A tyrosine on one of the target's helices, with an arginine about a turn away, marked the site for this nanobody (VHH). The target was a double-stranded DNA-binding domain protein from Candidatus Micrarchaeota, possibly represented here by a single domain. All structures and binding outcomes were computed, and none was measured.

Target sequence: MSEEEELEQIKKKKLEAKKANEQLKATLRVALEEGAYNRIMNVAVANEELYLTAAKNVLVYYKRTGRKMNEVDLLSLLRAIKEQTETKTTITFHKK

Starting nanobody: QVQLAESGGGLVQAGGSLRLSCAASGRTSFILAMGWFRQAPGKERDFVAGISWGSGNTYYADSVKGRFTITRDNYKNTLYLQMDSLKPEDTAVYYCKGEIVFTLDGGSLEVWGQGTLVTVSS

Structure prediction before any mutation:
Amino acid sequence: MSEEEELEQIKKKKLEAKKANEQLKATLRVALEEGAYNRIMNVAVANEELYLTAAKNVLVYYKRTGRKMNEVDLLSLLRAIKEQTETKTTITFHKK
Amino acid sequence: QVQLAESGGGLVQAGGSLRLSCAASGRTSFILAMGWFRQAPGKERDFVAGISWGSGNTYYADSVKGRFTITRDNYKNTLYLQMDSLKPEDTAVYYCKGEIVFTLDGGSLEVWGQGTLVTVSS
Repeated sequence: MSEEEELEQIKKKKLEAKKANEQLKATLRVALEEGAYNRIMNVAVANEELYLTAAKNVLVYYKRTGRKMNEVDLLSLLRAIKEQTETKTTITFHKK
Repeated sequence: QVQLAESGGGLVQAGGSLRLSCAASGRTSFILAMGWFRQAPGKERDFVAGISWGSGNTYYADSVKGRFTITRDNYKNTLYLQMDSLKPEDTAVYYCKGEIVFTLDGGSLEVWGQGTLVTVSS
């Protein structure tokens, strides 16, 4: 595989990722009330994995219920995700 | 993971009342919302009422507004459906449903109870 072919593959993957991210944001704008949308966009800046997991849940919820999550519902979702994924902290958490 | 158990179904005369219960067990902190659905013979399963687990906002099908009330007991993790002014067209198997947090490793996105039969005689 030539160096030129590798560079072109990288550019194609970056373009596809950018389009997917913009589509996700647009869909989230429909699936969330305004306060919840602003909240999840802040999560996107701070924690990409939490953002993507929350976004999947928001979209599935919207598709199945026809209802937008408000900010309170989104915060409950974020808390539940963190509980599922943060399994290692209880033994070593002793700063205070 | 999450298990749901309905109770409270039975036979009641038109104009009467009945209260359904749905006890949730297991990883109940993963519940985003719960609701009631019903299925009459030969019909599709229809939405009846729902409640958001975080906000407590309630939602009702038009056919039951003003007659049915959905509530929850956060301490017992139990969903209720108070059914008043029952009509023969309310006759159906009633199912409890939970909307579950989607995990990174997959898993069920929803959970259903076994159903409880409500029969409203004229």

Residues are numbered sequentially along each chain, not by an antibody scheme. The tyrosine was target Y61 and the arginine target R64. All three binding loops, CDR1 to CDR3, touched the site. Each trial mutated the baseline, meaning the best nanobody so far.

## Trial 1: L32→F

Following L32→F in CDR1, the target was predicted to be bound less well than by the baseline. The leucine had rested against target Y61 and L77. Phenylalanine kept the hydrophobic character with more bulk, but the variant had no reliable pose to show how the ring fitted. Leucine stayed.

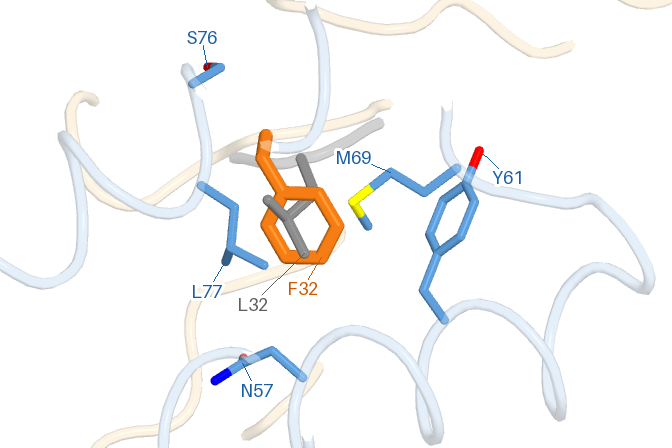
L32→F near target Y61, M69 and L77, with the old side chain gray, the new one orange and target residues blue. Here and below, any dashes link polar atoms that lie close in one sampled model; only those that persist from model to model count as bonds in the text.

## Trial 2: L109→R and E110→D

The predicted effect of L109→R with E110→D in CDR3 was strongly unfavorable for binding. L109 had contacted target V60 and made a backbone hydrogen bond to target R64, while E110 formed a salt bridge with that arginine. The variant could not be placed with confidence. Added positive charge near R64 or a shorter acid could each have hurt, and both were dropped.

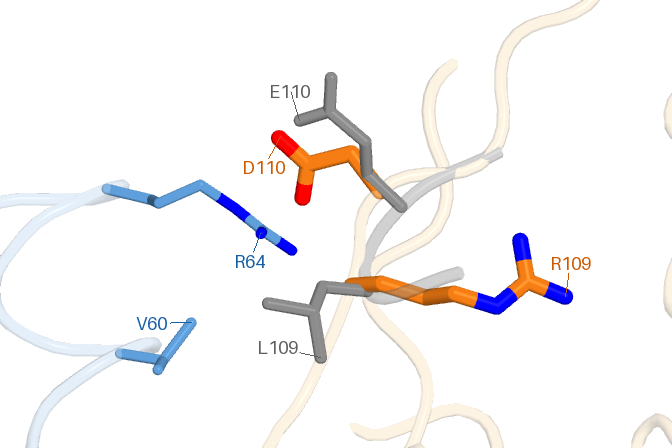
L109→R and E110→D laid onto the earlier design's pose, beside target V60 and R64.

## Trial 3: L32→N and A33→S

The sequence containing L32→N and A33→S was predicted to bind far more loosely. Both original CDR1 residues had leaned on target Y61, and L32 also reached target L77. No dependable pose emerged. Polar groups probably suited this hydrophobic patch poorly, though neither mutation could be blamed alone. The baseline stood.

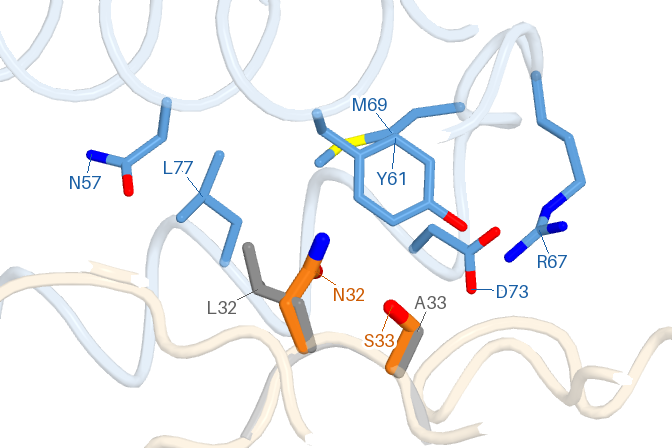
L32→N and A33→S overlaid on the earlier pose, near target Y61, M69 and L77.

## Trial 4: E110→Q

After E110→Q, predicted binding fell far below the baseline, so the glutamate was retained. Glutamine is similar in size but lacks the charge for a salt bridge with target R64. The new pose was uncertain, but this single change suggested that the charge mattered in the starting design.

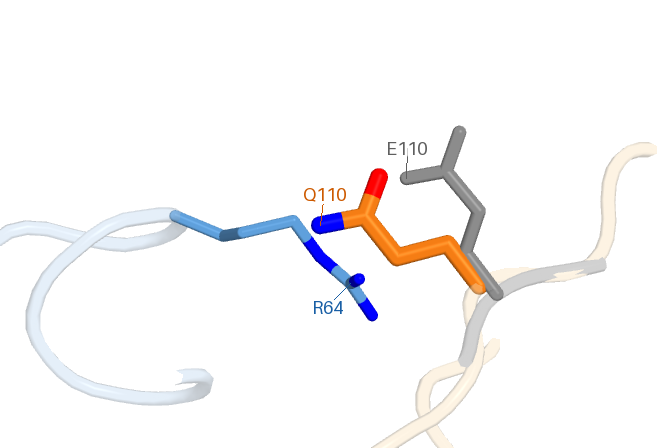
E110→Q superimposed on the earlier pose, next to target R64.

## Trial 5: T103→S

T103→S in CDR3 was computed to be unfavorable for binding and was discarded. The threonine had lain against target Q84. Serine keeps the hydroxyl but loses a methyl group, which may have cost some packing, although the model was too uncertain to show it.

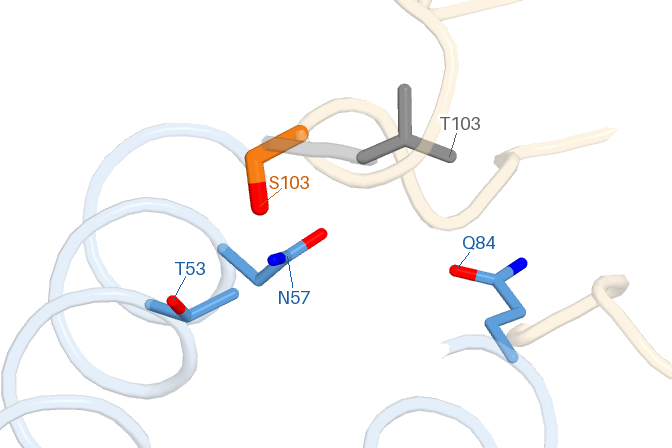
T103→S with target T53, N57 and Q84.

## Trial 6: L32→R and V101→H

The nanobody carrying L32→R and V101→H was expected to bind much more weakly and was set aside. L32 and the CDR3 residue V101 had shared target L77, with the valine also touching target A80. No trustworthy arrangement was found. Burying a charge and a polar ring against such nonpolar residues was plausibly costly.

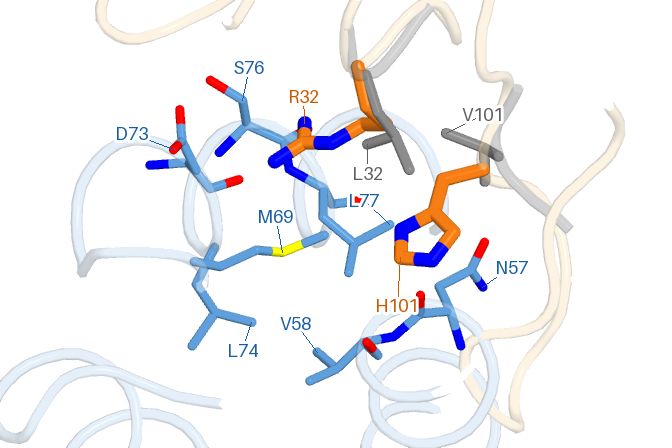
L32→R and V101→H laid onto the earlier pose, near target M69, D73 and L77.

## Trial 7: F102→L

With F102→L in CDR3, modelled binding was far worse than the baseline's. The phenylalanine had pressed on target K56, while its backbone hydrogen-bonded to target N57. The variant's placement was unresolved, but a flat ring may cover lysine's long hydrocarbon stem better than leucine does. F102 remained.

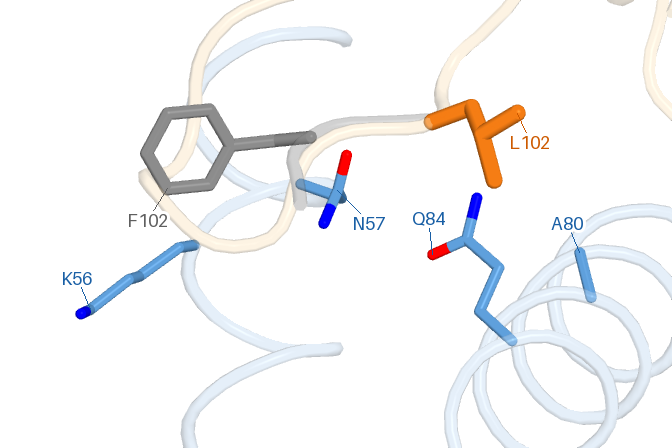
F102→L with target K56, N57, A80 and Q84.

## Trial 8: Y59→F and L109→F

Y59→F in CDR2 together with L109→F had a large unfavorable effect on predicted binding. Y59 had rested on target R67, a loop residue, and L109 on target V60. One mutation removed a hydroxyl and the other added bulk. Without a credible pose, their effects could not be separated, and neither was kept.

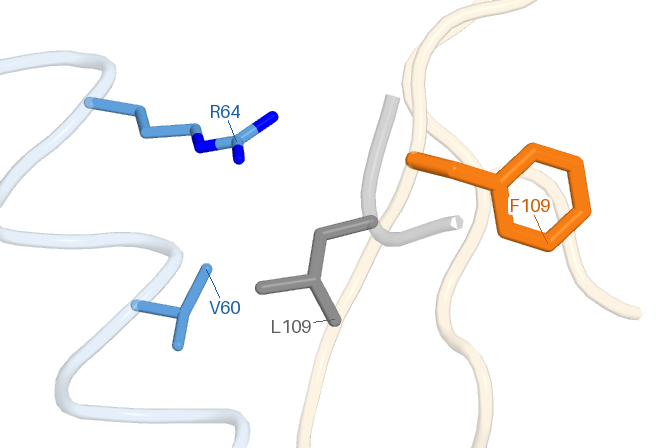
L109→F beside target V60 and R64.

## Trial 9: F30→L and T103→E

The sequence containing F30→L in CDR1 and T103→E was predicted to bind about as tightly as the baseline. Both original residues had contacted target Q84. L30 settled against target A80 instead, and E103 only grazed Q84. The new nonpolar contact may have offset the losses, but with no clear gain the baseline was unchanged.

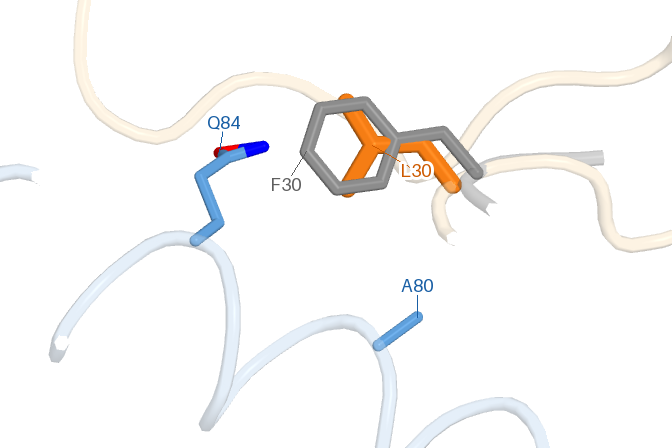
F30→L with target A80 and Q84.

## Trial 10: F30→I

Following F30→I, the target was predicted to be bound far less well. The ring that had met target Q84 was gone, and no convincing pose remained. Leucine had been tolerated here alongside E103, so isoleucine's branching next to the backbone may have been the problem. F30 was retained.

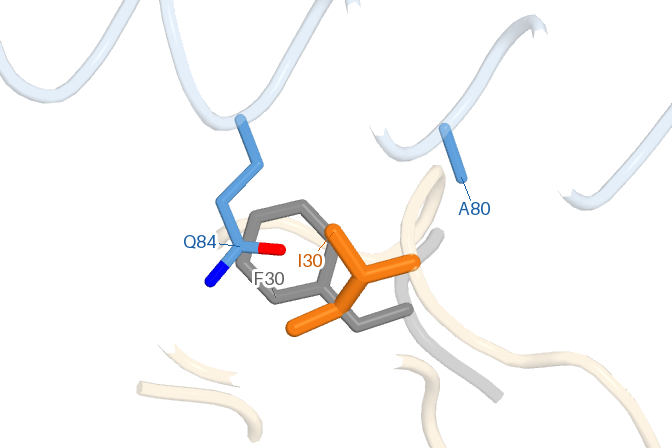
F30→I beside target A80 and Q84.

## Trial 11: L32→M

L32→M was unfavorable for computed binding and was not adopted. Methionine offered target Y61 and L77 a hydrophobic but more flexible partner, and its pose was unreliable. Together with trial 1, this suggested that hydrophobicity alone was not enough at this position.

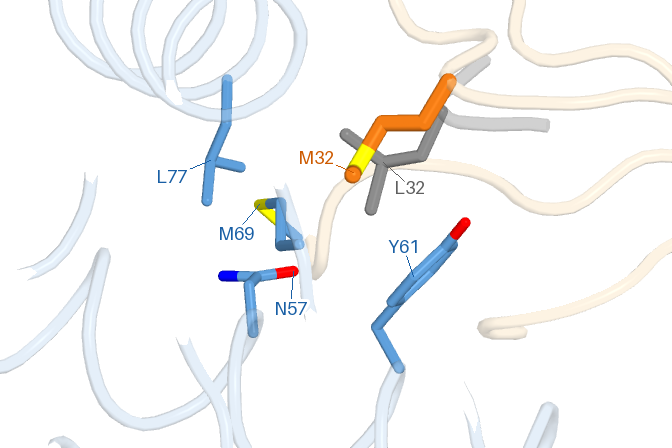
L32→M with target N57, Y61, M69 and L77.

## Trial 12: E99→K and T103→S

The variant with E99→K in CDR3 and T103→S was predicted to bind far more loosely and was dropped. E99 had formed a salt bridge with target R64 and touched target T65, while T103 met target Q84. The complex could not be modelled confidently. T103→S alone had been less damaging, so repulsion between the lysine and R64 probably added to the loss.

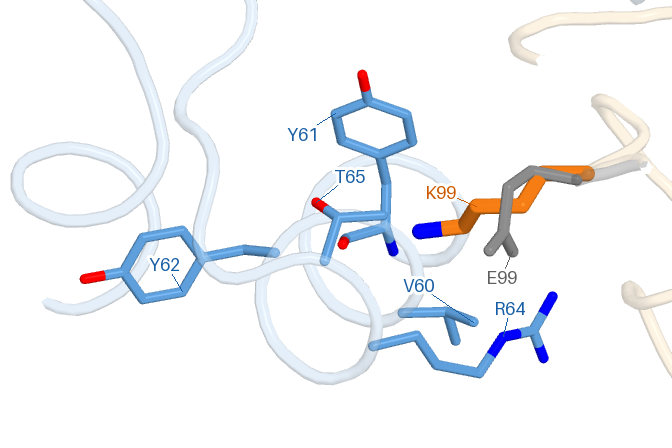
E99→K overlaid on the earlier pose, near target Y61, R64 and T65.

## Trial 13: S52→M

Following S52→M in CDR2, the target was predicted to be bound better than by the baseline. The serine had hydrogen-bonded to target Y61. Methionine gave up that bond and packed against both Y61 and target D73, while binder L32 gained a contact with target M69. Covering the tyrosine was apparently worth more than a polar bond to it. This variant became the baseline.

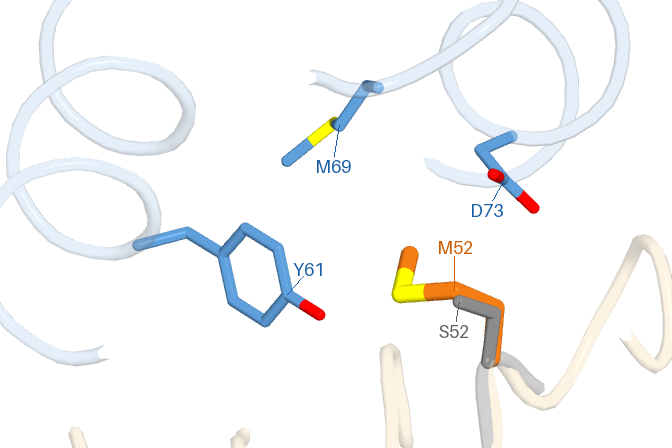
S52→M with target Y61, M69 and D73.

## Trial 14: W53→V

The predicted effect of W53→V in CDR2 was favorable for binding, and it joined M52 in the baseline. Neither tryptophan nor valine touched the target consistently, so the contacts did not explain the gain.

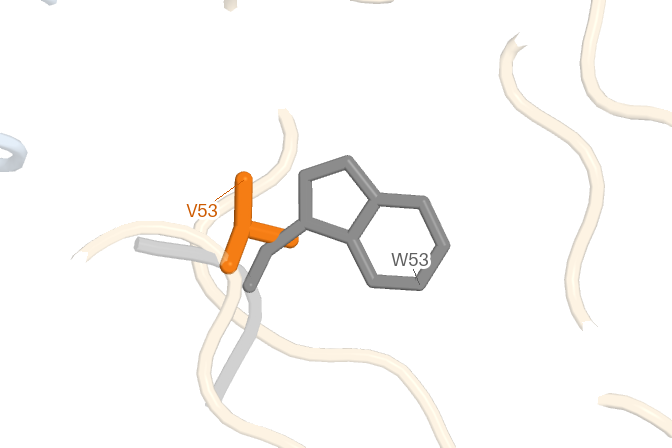
W53→V, with no target residue close enough to be drawn.

## Trial 15: L32→F and V101→P

The sequence containing L32→F and V101→P was predicted to bind more tightly, and both mutations were carried forward. F32 kept the leucine's contacts with target Y61, M69 and L77. P101 preserved the valine's contacts with target L77 and A80, along with a backbone hydrogen bond to target Q84, and added target I81. Elsewhere, binder S29 gained a backbone hydrogen bond to target R79, and F30 reached target T87. Binder E110 lost its packing and salt bridge with target R64, so that pairing was no longer essential.

Proline may have stiffened CDR3 while extending its nonpolar contact, but it was never tested alone. Since L32→F had lowered predicted binding in trial 1, its effect may have depended on P101 or the CDR2 mutations, or it may simply have been outweighed.

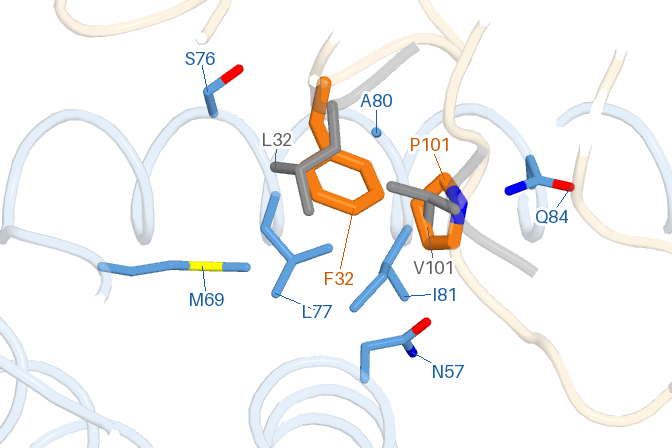
V101→P and L32→F with target M69, L77, A80, I81 and Q84.

## Trial 16: I31→Q and F102→Y

After I31→Q in CDR1 and F102→Y, predicted binding was worse than the baseline's, and neither was kept. I31 had only brushed target R79, whereas Q31 hydrogen-bonded to target E83. Y102 retained the contacts with target K56 and N57 and added V60. Binder F32, A33 and T58 also gained contacts, with target S76, Y61 and R67 respectively.

However, binder S29 lost its hydrogen bonds to target R79 and E83, and F30 left target Q84. Disturbing CDR1 may have cost more than the new contacts returned, though neither mutation was isolated.

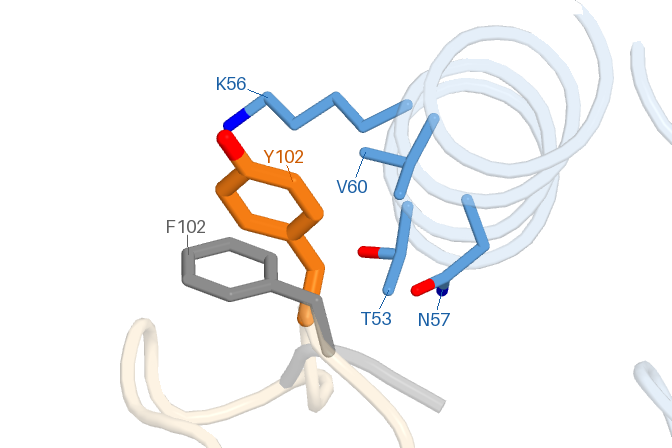
F102→Y with target T53, K56, N57 and V60.

## The resulting design

The best design came from trial 15 and carried L32→F, S52→M, W53→V and V101→P. Its interface was modelled with confidence, and its predicted binding was far better than the starting nanobody's.

Final nanobody: QVQLAESGGGLVQAGGSLRLSCAASGRTSFIFAMGWFRQAPGKERDFVAGIMVGSGNTYYADSVKGRFTITRDNYKNTLYLQMDSLKPEDTAVYYCKGEIPFTLDGGSLEVWGQGTLVTVSS

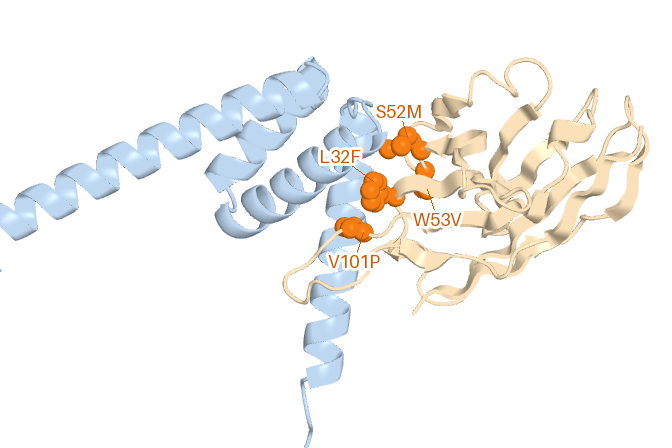
The final complex, with the target pale blue, the binder pale orange and side chains that differ from the start as orange spheres.

## What this target wants

The predictions favored nonpolar cover for target Y61, M69, L77, A80 and I81, supplied by binder M52, F32 and P101. Shape and context mattered, since F32 appeared in an improved design only alongside other mutations. Variants that put polar or charged residues at binder positions 32, 33 or 101 fared badly.

Around that patch, the models favored keeping binder F102 against target K56 and N57, F30 and T103 against target Q84, and the acidic E99 opposite target R64. The final model also held hydrogen bonds from binder S29 to target R79 and E83 and from binder S55 to target D73. Binder Y59 and F47 rested on target R67, and binder D105 formed a salt bridge with target K88.

The predictions argued against isoleucine at binder position 30, leucine at 102 and serine at 103. They also discouraged adding positive charge near target R64, where binder K97 already lay close, and trading away the hydrogen bonds of S29 for new contacts nearby.